Designing an antibody against a PTS EIIA type-4 domain-containing protein

Our target is a PTS EIIA type-4 domain-containing protein from Erysipelotrichaceae, with this sequence: MIGILIIGHGHLPSGFKSALEVIMGNQPHVYTVDFPSTDTATELQKNLDEAYVCMKDYEHVIVFADLLSGSPFNAAIMKAMQEEKYHVFYGCNLGMLLDTAVKVSMEEDIDTILAQVSTIGKEQVGMFTASASEDDPFDD

The starting antibody Fv, numbered sequentially along each chain, is: VH: EVKLLESGPGLVAPSESLSITCTISGFSETNHIISWIRQPPGKGLEWLGVIWFGGLTFFNSLFKSRLSITRDNSKSQVFLEMDSLQTDDTAMYYCAKLEIGDVLKYWGQGTSVTVSS VL: EIVMTQSPKFMSTSIGDRVNITCKATQNDGDPVTWYQQKPGQSPQALIFLTQFRLTGVPARFTGSGSGTDFTLTINNVKSEDLADYFCLQADFNTATFGSGTKLEIK

Here is the predicted structure of the unmutated complex.
Amino acid sequence: MIGILIIGHGHLPSGFKSALEVIMGNQPHVYTVDFPSTDTATELQKNLDEAYVCMKDYEHVIVFADLLSGSPFNAAIMKAMQEEKYHVFYGCNLGMLLDTAVKVSMEEDIDTILAQVSTIGKEQVGMFTASASEDDPFDD
Amino acid sequence: EVKLLESGPGLVAPSESLSITCTISGFSETNHIISWIRQPPGKGLEWLGVIWFGGLTFFNSLFKSRLSITRDNSKSQVFLEMDSLQTDDTAMYYCAKLEIGDVLKYWGQGTSVTVSS
Amino acid sequence: EIVMTQSPKFMSTSIGDRVNITCKATQNDGDPVTWYQQKPGQSPQALIFLTQFRLTGVPARFTGSGSGTDFTLTINNVKSEDLADYFCLQADFNTATFGSGTKLEIK
């Protein structure tokens, strides 16, 4: 069983989960830890520890952090260096979260999922270009 | 291999401005996060500021009013500018690349700046 | 505005000794530290990140520990090549503060 943990500054993690639930319905294996301006790194760590306890029975946890720097990402790396079941990504977008949530629900192999996350994330960022195709601007 | 090289003026007169270039080479990406650090002779390290790959900057509050950090990704260069130099701004100036874990992993050799009339 | 104070400022030691270098923050915001070594005439090199983890290639005789406001770099079995200045750094995405520094000399 694979869990998903979203962490980051402000209410970005709960916002991401909210968006996932609009698109996919209830996401019981998606956990979030926000880091609002009223919290310190100590409070963040307490909230992360509570999430880790809730996720203790998952065989793997895929962690999505907003930025490669700062308290959320640093705390997640510290956890991943202590326990191999935690797999940490940074630079999260909704496209890579959707793709990962679908693959988790389909019970795909963890190594297959991990190998694709970054590539999918990069592919889900782009600029619309009306002059890119004369036949179909949405055909890719 | 990541390599960083600082290039600066060497000697600056008091009240004038400093401009230092950090040239980054030896890798294929342009998403470097670069910090500037200085070290006065015989003294410790002082963090000056950082520029993120999108051009977002943060500065040490003690220097914020005098600093500007900019980048030109097409040339793989980052620029430090400091205004209103005084003799106590004499130091070795380094650029360093921030890596995962908030580690300044790659450092330039430094460039010496002397502020003297 | 966090100040990182290192102790001792200066230490003279013998080959084979154990040394402890401490770094104390004025404020506990929960952030970890990175430890740097600067040999004479060289740029700093990172040793320990996230308070306790060695970078690749750093000898096992270097260990880091601490939490809150108090952090320690321990050098076991000091060698002649350990002659250097040592600095802690506490950083977040938008700020960083170096410790005051410790000069280690070998007798």
């Amino acid at each position: 069983m694979i869990g998903i943990l979203i962490i980051g500054h402000g209410h970005l993690p709960s916002g991401f989960k909210s968006a996932l639930e609009v698109i996919m319905g209830n996401q019981p294996h998606v956990y979030t830890v926000d880091f609002p301006s009223t919290d310190t790194a100590t409070e963040l760590q307490k909230n992360l520890d509570e999430a880790y306890v809730c996720m203790k029975d998952y065989e793997h946890v895929i962690v999505f952090a907003d930025l490669l720097s700062g308290s959320p990402f640093n705390a997640a790396i510290m956890k991943a260096m202590q326990e191999e079941k935690y797999h940490v990504f940074y630079g999260c977008n909704l496209g890579m979260l959707l793709d990962t949530a679908v693959k988790v629900s389909m019970e795909e192999d963890i190594d297959t999922i991990l190998a694709q996350v970054s590539t999918i994330g990069k592919e889900q960022v782009g600029m619309f270009t009306a002059s890119a195709s004369e036949d179909d601007p949405f055909d890719d | 291999e990541v390599k960083l090289l600082e290039s600066g003026p060497g000697l600056v007169a008091p009240s004038e401005s400093l401009s230092i270039t950090c040239t980054i080479s030896g890798f294929s990406e342009t998403n470097h996060i670069i910090s500037w650090i200085r070290q006065p002779p015989g003294k410790g390290l002082e963090w000056l500021g950082v520029i993120w790959f999108g051009g977002l900057t943060f500065f040490n509050s003690l220097f914020k009013s005098r600093l500007s950090i900019t980048r030109d990704n097409s040339k793989s260069q980052v620029f430090l500018e400091m205004d209103s130099l005084q003799t106590d701004d004499t130091a070795m100036y380094y650029c360093a690349k921030l890596e995962i874990g908030d580690v300044l992993k790659y450092w330039g050799q430094g460039t010496s700046v002397t502020v003297s009339s | 505005e966090i100040v990182m104070t290192q102790s001792p400022k200066f230490m003279s030691t013998s080959i084979g000794d154990r040394v402890n270098i401490t770094c104390k923050a004025t404020q506990n915001d929960g952030d970890p530290v990175t430890w740097y070594q600067q040999k004479p005439g060289q740029s700093p090199q990172a040793l320990i990140f996230l308070t306790q983890f060695r970078l690749t290639g750093v000898p096992a005789r270097f260990t880091g520990s601490g939490s809150g406001t108090d952090f320690t770099l321990t050098i076991n079995n000091v060698k002649s090549e350990d002659l250097a200045d040592y600095f802690c750094l506490q950083a977040d995405f938008n700020t960083a503060t170096f410790g005051s520094g410790t000069k280690l000399e070998i007798k």

Every structure here is a computed model, and every binding outcome is a prediction rather than a measurement.

We begin in heavy-chain CDR-H3, with tryptophan in place of Ile100, which rests against target Phe73, and glutamate in place of Asp102, which hydrogen-bonds to target Ser69 and Asn74. Due to these substitutions, the predicted interaction is severely undermined. No reliable pose emerges. Both side chains grow, so crowding is plausible, and the starting antibody remains our template.

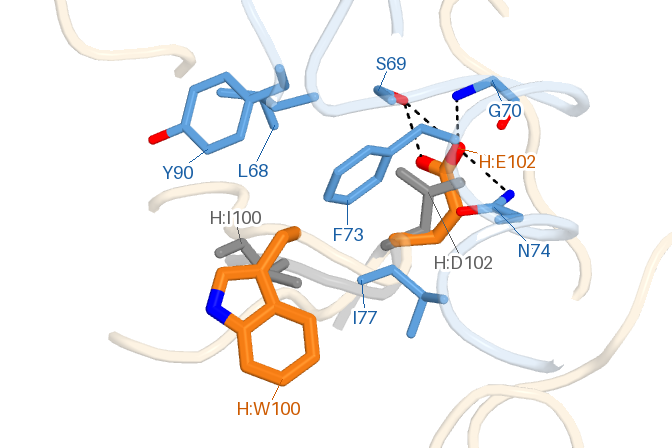
Heavy-chain tryptophan in place of Ile100 and glutamate in place of Asp102, near target Ser69, Phe73 and Asn74, with old side chains gray, new ones orange and target residues blue. Throughout, dashed lines are the polar contacts of just the one model drawn; the text goes by what most predictions agree on, which may be fewer bonds.

Next we put phenylalanine in place of heavy-chain Gly101, which grazes target Asn74 and Ile77, and serine in place of light-chain Asp92, which hydrogen-bonds to the backbone of target Ser71. Binding-wise, this variant is predicted to be badly impaired. Its placement is again uncertain. The ring may not fit, or serine may be too short.

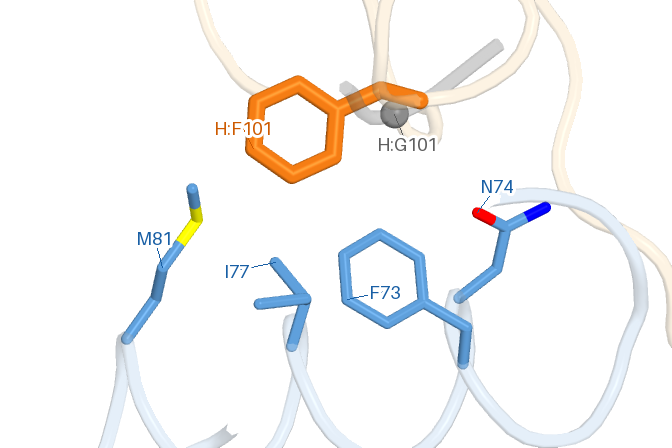
Heavy-chain phenylalanine in place of Gly101, near target Phe73, Asn74 and Ile77.

On the light chain, take leucine in place of Asp31, which hydrogen-bonds to target Ser71, and proline in place of Asn94, which makes no lasting contact. Here's my read on the prediction: probably a gain in affinity. Leu31 packs against target Ala41, and light-chain Asp29 and Gly30 gain backbone hydrogen bonds to target Thr42. CDR-L1 seems to settle better, though Pro94, still without steady contact, could help indirectly. This becomes the template.

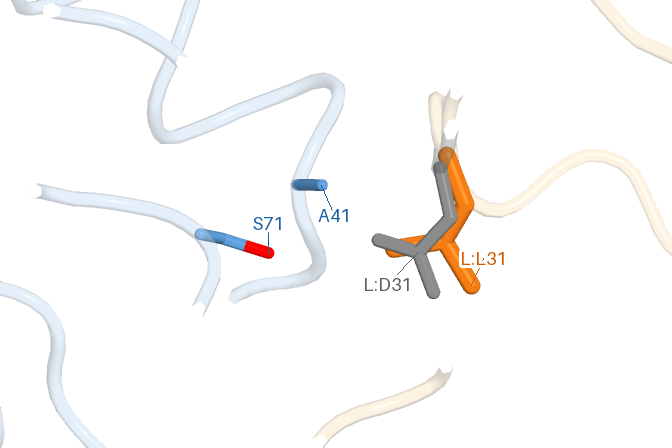
Light-chain leucine in place of Asp31, near target Ala41 and Ser71.

Now try proline in place of heavy-chain Ile100, which here touches target Leu68 and Phe73, and isoleucine in place of light-chain Gly30, whose backbone bonds to target Thr42. Due to this pair, the modelled interaction is reinforced. Pro100 adds target Tyr90, neighbouring Gly101 gains a backbone hydrogen bond to target Leu68, and Ile30 lies against target Ala41, Thr42 and Gln45. Proline may steady its loop while isoleucine adds packing. We carry both forward.

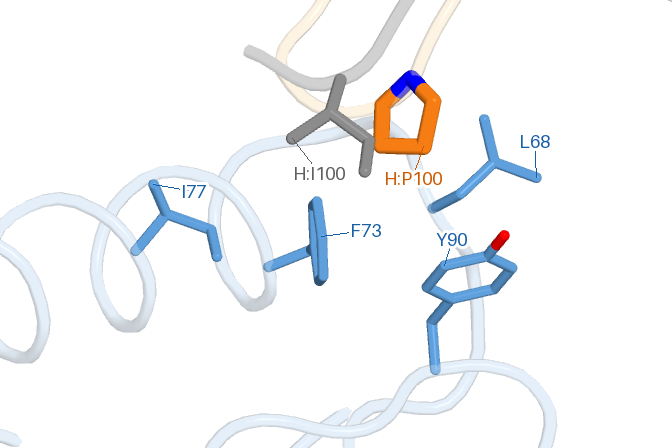
Heavy-chain proline in place of Ile100, near target Leu68, Phe73 and Tyr90.

Consider threonine in place of heavy-chain Asp102, the residue bridging target Ser69 and Asn74. Binding-wise, the threonine variant is heavily impaired in the model. It bonds only to Asn74, and heavy-chain Trp52 also loses Ser69. A lone hydroxyl apparently cannot span the partners that a carboxylate can.

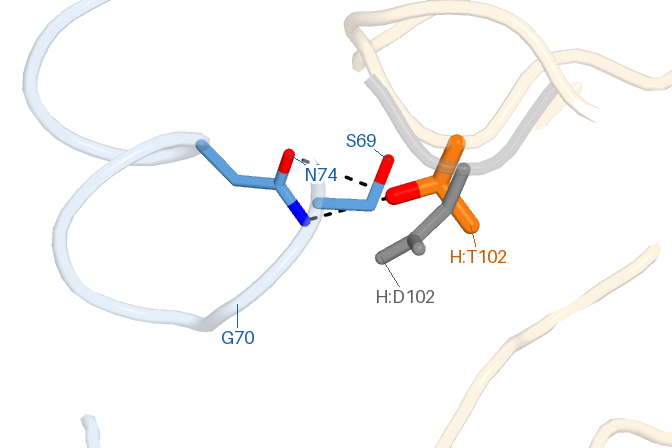
Heavy-chain threonine in place of Asp102, near target Ser69 and Asn74.

In light-chain CDR-L2, we put phenylalanine in place of Leu50, which packs against target Asn74, Ile77 and Met78, and asparagine in place of Phe53, which covers target Met78 and Met81. My read: probably a loss in predicted affinity. Phe50 adds Met81, but Asn53 gives up Met78, and several heavy-chain contacts disappear. A small amide may suit these greasy methionines poorly, or the larger Phe50 may shift the antibody.

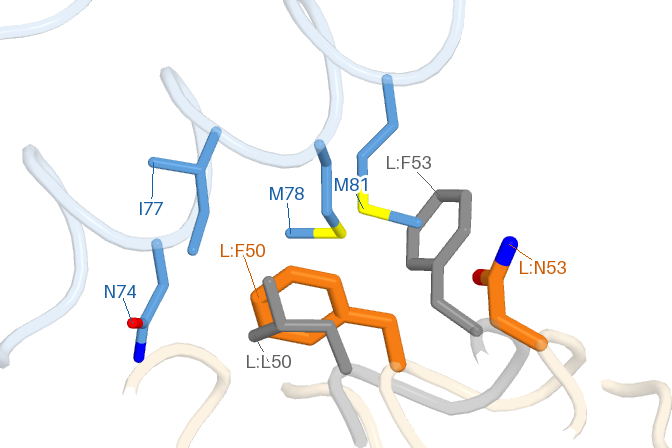
Light-chain phenylalanine in place of Leu50 and asparagine in place of Phe53, near target Ile77, Met78 and Met81.

Then comes valine in place of light-chain Asp29, which touches target Thr40 and hydrogen-bonds to Ala41 and Thr42. Due to the valine, the computed interaction is undermined. Only the Thr40 contact survives, and neighbouring Ile30 loses some packing. This helix start probably wants a hydrogen-bond acceptor, which valine's side chain lacks.

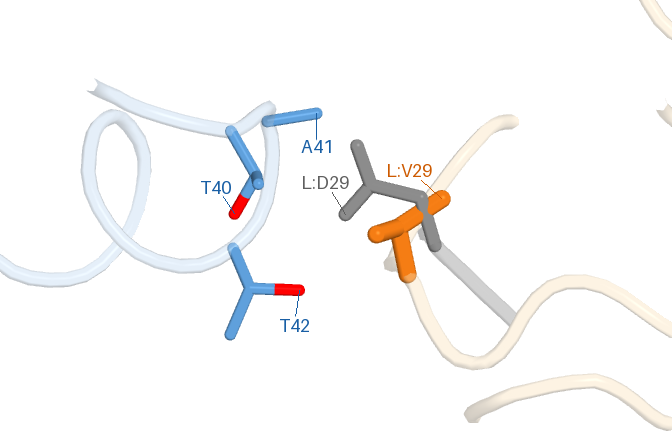
Light-chain valine in place of Asp29, near target Thr40, Ala41 and Thr42.

Back on the heavy chain, we try tyrosine in place of Pro100, which contacts target Leu68, Phe73 and Tyr90, and glycine in place of Asp102, the partner of target Ser69 and Asn74. Binding-wise, expect a greatly impaired variant. Tyr100 loses Tyr90, and Gly102 hardly reaches either partner. The missing carboxylate is a likely cause, though the loop may also loosen.

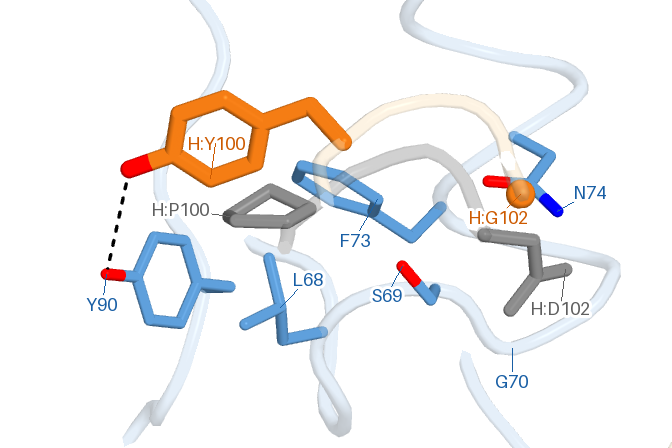
Heavy-chain tyrosine in place of Pro100 and glycine in place of Asp102, near target Leu68, Ser69, Phe73 and Asn74.

On the light chain, take aspartate in place of Ile30, which lies against target Ala41, Thr42 and Gln45, and tryptophan in place of Phe53, over target Met78 and Met81. Here I read the prediction as a probable loss in affinity. Asp30 only skims the surface, and Trp53 trades Met78 for Gln82. Either loss of packing could be responsible.

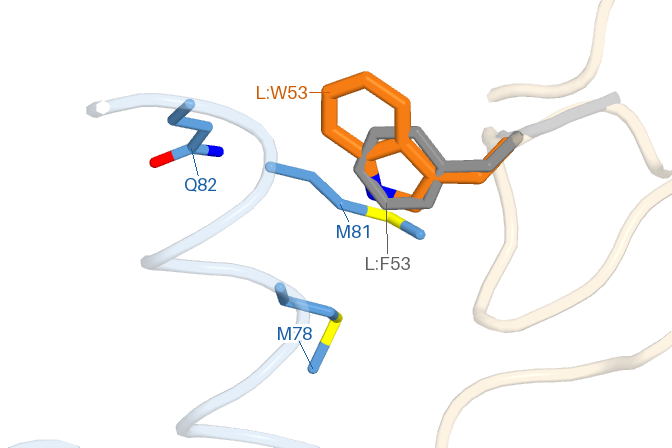
Light-chain tryptophan in place of Phe53, near target Met78, Met81 and Gln82.

What about leucine in place of heavy-chain Pro100, beside target Leu68, Phe73 and Tyr90? Due to the leucine, the predicted interaction is undermined. It touches the same residues, but the backbone bond from heavy-chain Gly101 to Leu68 goes. That suggests proline contributes loop shape as well as a nonpolar surface.

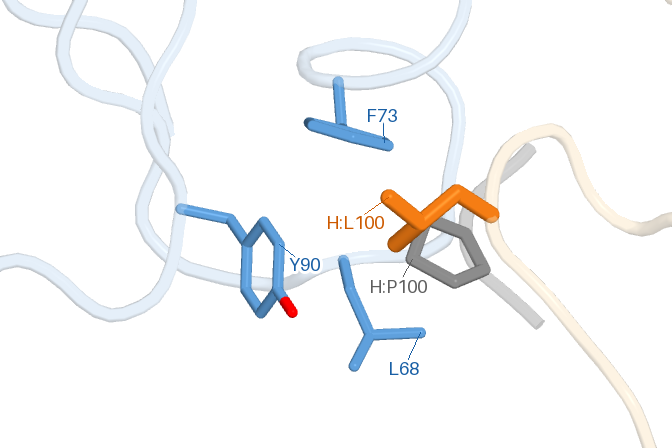
Heavy-chain leucine in place of Pro100, near target Leu68, Phe73 and Tyr90.

Now we put glycine back in place of light-chain Ile30, which contacts target Ala41, Thr42 and Gln45. Binding-wise, the glycine variant is predicted to be impaired. Its backbone bond to Thr42 returns, but the side-chain packing is gone, and heavy-chain Pro100 loses target Leu68 and Tyr90. Isoleucine therefore seems to help in its own right.

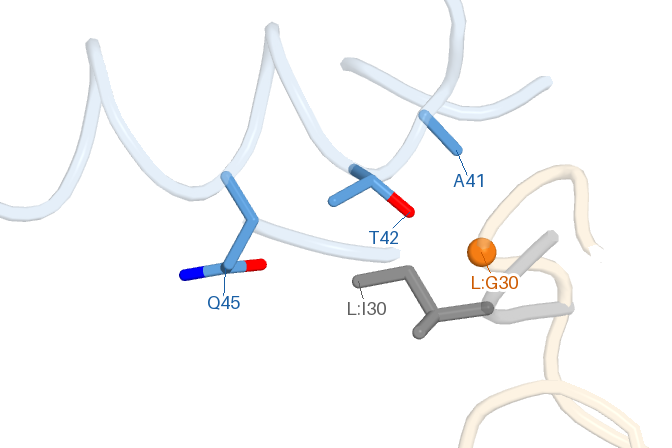
Light-chain glycine in place of Ile30, near target Ala41, Thr42 and Gln45.

Next is tyrosine in place of heavy-chain Gly101, backbone-bonded to target Leu68, with tryptophan in place of light-chain Leu50, which sits on target Asn74, Ile77 and Met78. My read of the model: probably a large loss in affinity. No trustworthy pose is found. Both rings would face the same target helix, where room may be short.

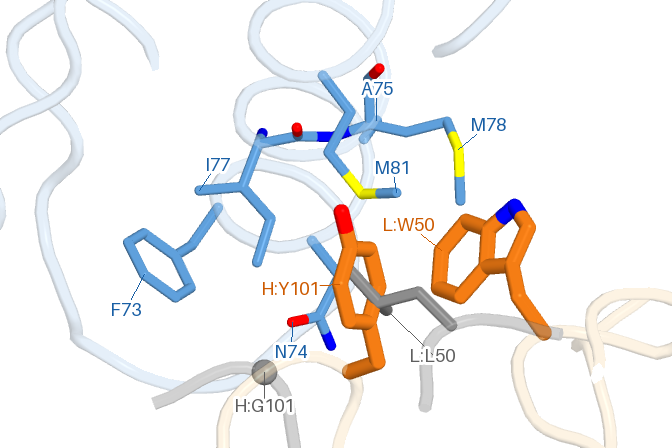
Heavy-chain tyrosine in place of Gly101 and light-chain tryptophan in place of Leu50, near target Asn74, Ile77 and Met78.

Consider glutamine in place of light-chain Pro32, which packs against target Met78. Due to the glutamine, the computed interaction is reinforced. Gln32 itself just brushes Asn74 and Met78, but neighbouring Leu31 gains target Ser71, Asn74 and Ala75. Removing proline may free CDR-L1 to seat that leucine, outweighing lost contacts such as the heavy-chain Gly101 backbone bond. This is our new template.

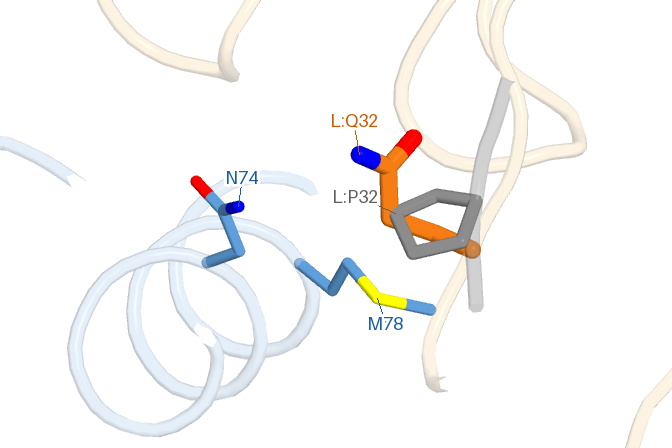
Light-chain glutamine in place of Pro32, near target Asn74 and Met78.

We then try tyrosine in place of light-chain Leu31, now nestled against target Ser71, Asn74, Ala75 and Met78. Binding-wise, the tyrosine variant is impaired in the prediction. Yet it keeps those partners, adds Ala41 and hydrogen-bonds to Gln45. The contacts don't explain this result.

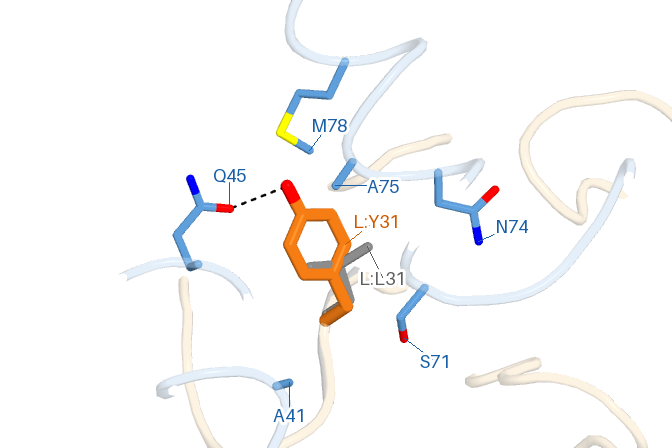
Light-chain tyrosine in place of Leu31, near target Gln45, Ser71, Ala75 and Met78.

Take threonine in place of heavy-chain Gly101, which lightly touches target Phe73, Asn74 and Ile77, and glutamine in place of light-chain Asp92, which packs on target Gly70 and bonds to Ser71's backbone and side chain. Here's my read: probably a steep loss in predicted affinity. Thr101 makes no stable contact, Gln92 scarcely reaches Ser71, and heavy-chain Pro100 leaves Phe73. The lost hydrogen bonds and a disturbed CDR-H3 could each contribute.

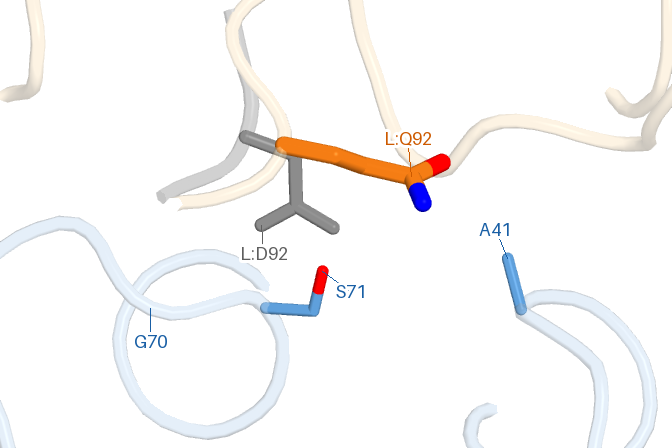
Light-chain glutamine in place of Asp92, near target Gly70 and Ser71.

Now comes phenylalanine in place of light-chain Ile30, which in this template only grazes target Ala41. Due to the phenylalanine, the modelled interaction is sharply undermined. The ring packs on Ala41, Thr42 and Gln45, but light-chain Leu31 loses target Ser71, Asn74 and Ala75. The bulky ring seems to win its contacts by unseating its neighbour.

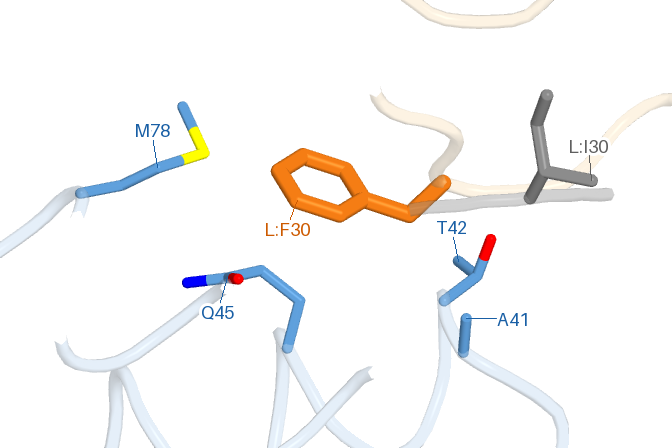
Light-chain phenylalanine in place of Ile30, near target Ala41, Thr42 and Gln45.

We also pair glutamate in place of heavy-chain Asp102, bonded to target Ser69 and Asn74, with serine in place of light-chain Asp92, bonded to target Ser71. Binding-wise, this variant is expected to be impaired. Glu102 keeps its hydrogen bonds, while Ser92 loses steady contact altogether. That points toward position 92, though neither substitution is tested alone.

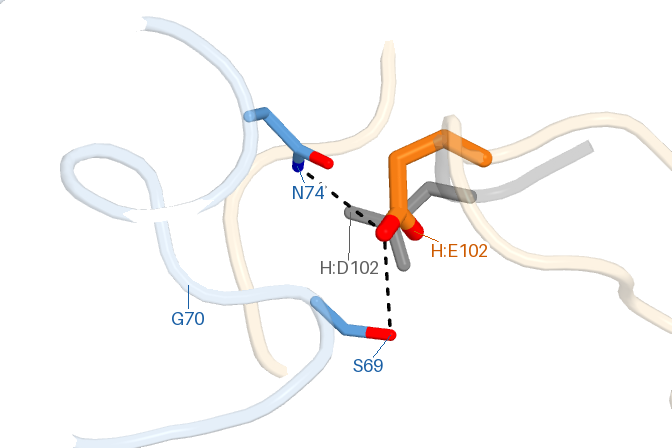
Heavy-chain glutamate in place of Asp102, near target Ser69 and Asn74.

The best design overall carries heavy-chain Pro100 and light-chain Ile30, Leu31, Gln32 and Pro94. Its interface is modelled with confidence, and it is predicted to bind far better than the starting antibody. Its sequence is: VH: EVKLLESGPGLVAPSESLSITCTISGFSETNHIISWIRQPPGKGLEWLGVIWFGGLTFFNSLFKSRLSITRDNSKSQVFLEMDSLQTDDTAMYYCAKLEPGDVLKYWGQGTSVTVSS VL: EIVMTQSPKFMSTSIGDRVNITCKATQNDILQVTWYQQKPGQSPQALIFLTQFRLTGVPARFTGSGSGTDFTLTINNVKSEDLADYFCLQADFPTATFGSGTKLEIK

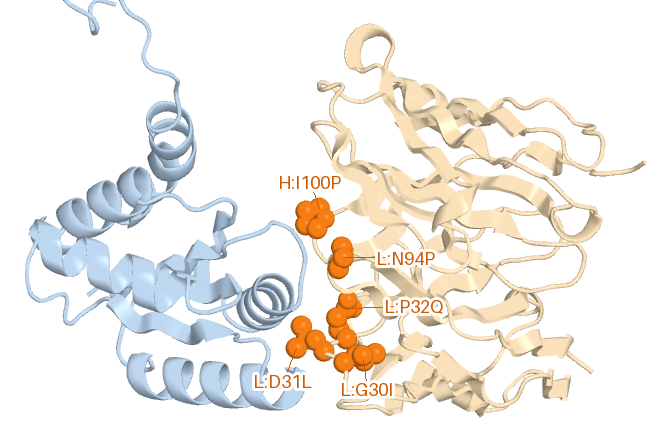
The whole final complex, with the target pale blue, the antibody pale orange and side chains that differ from the start as orange spheres.

So what does this target want? The predictions favor carboxylates at its polar sites: heavy-chain Asp102 for target Ser69 and Asn74, light-chain Asp92 for target Ser71, and light-chain Asp29 for target Thr42. Around these they favor nonpolar packing, with light-chain Phe49, Leu50 and Phe53 across target Ile77, Met78 and Met81, and heavy-chain Trp52 and light-chain Phe93 on the target loop from Leu67 to Ser69.

They also favor particular loop shapes. In heavy-chain CDR-H3, that means a compact Pro100 against target Leu68 and Phe73, followed by glycine, although Gly101 is only ever replaced alongside another substitution. In light-chain CDR-L1, it means medium-sized aliphatic residues at 30 and 31, and glutamine rather than proline at 32, so that Leu31 can rest on the target helix. The predictions advise against removing the carboxylates or adding aromatic bulk to these loops, even where a ring makes more contacts.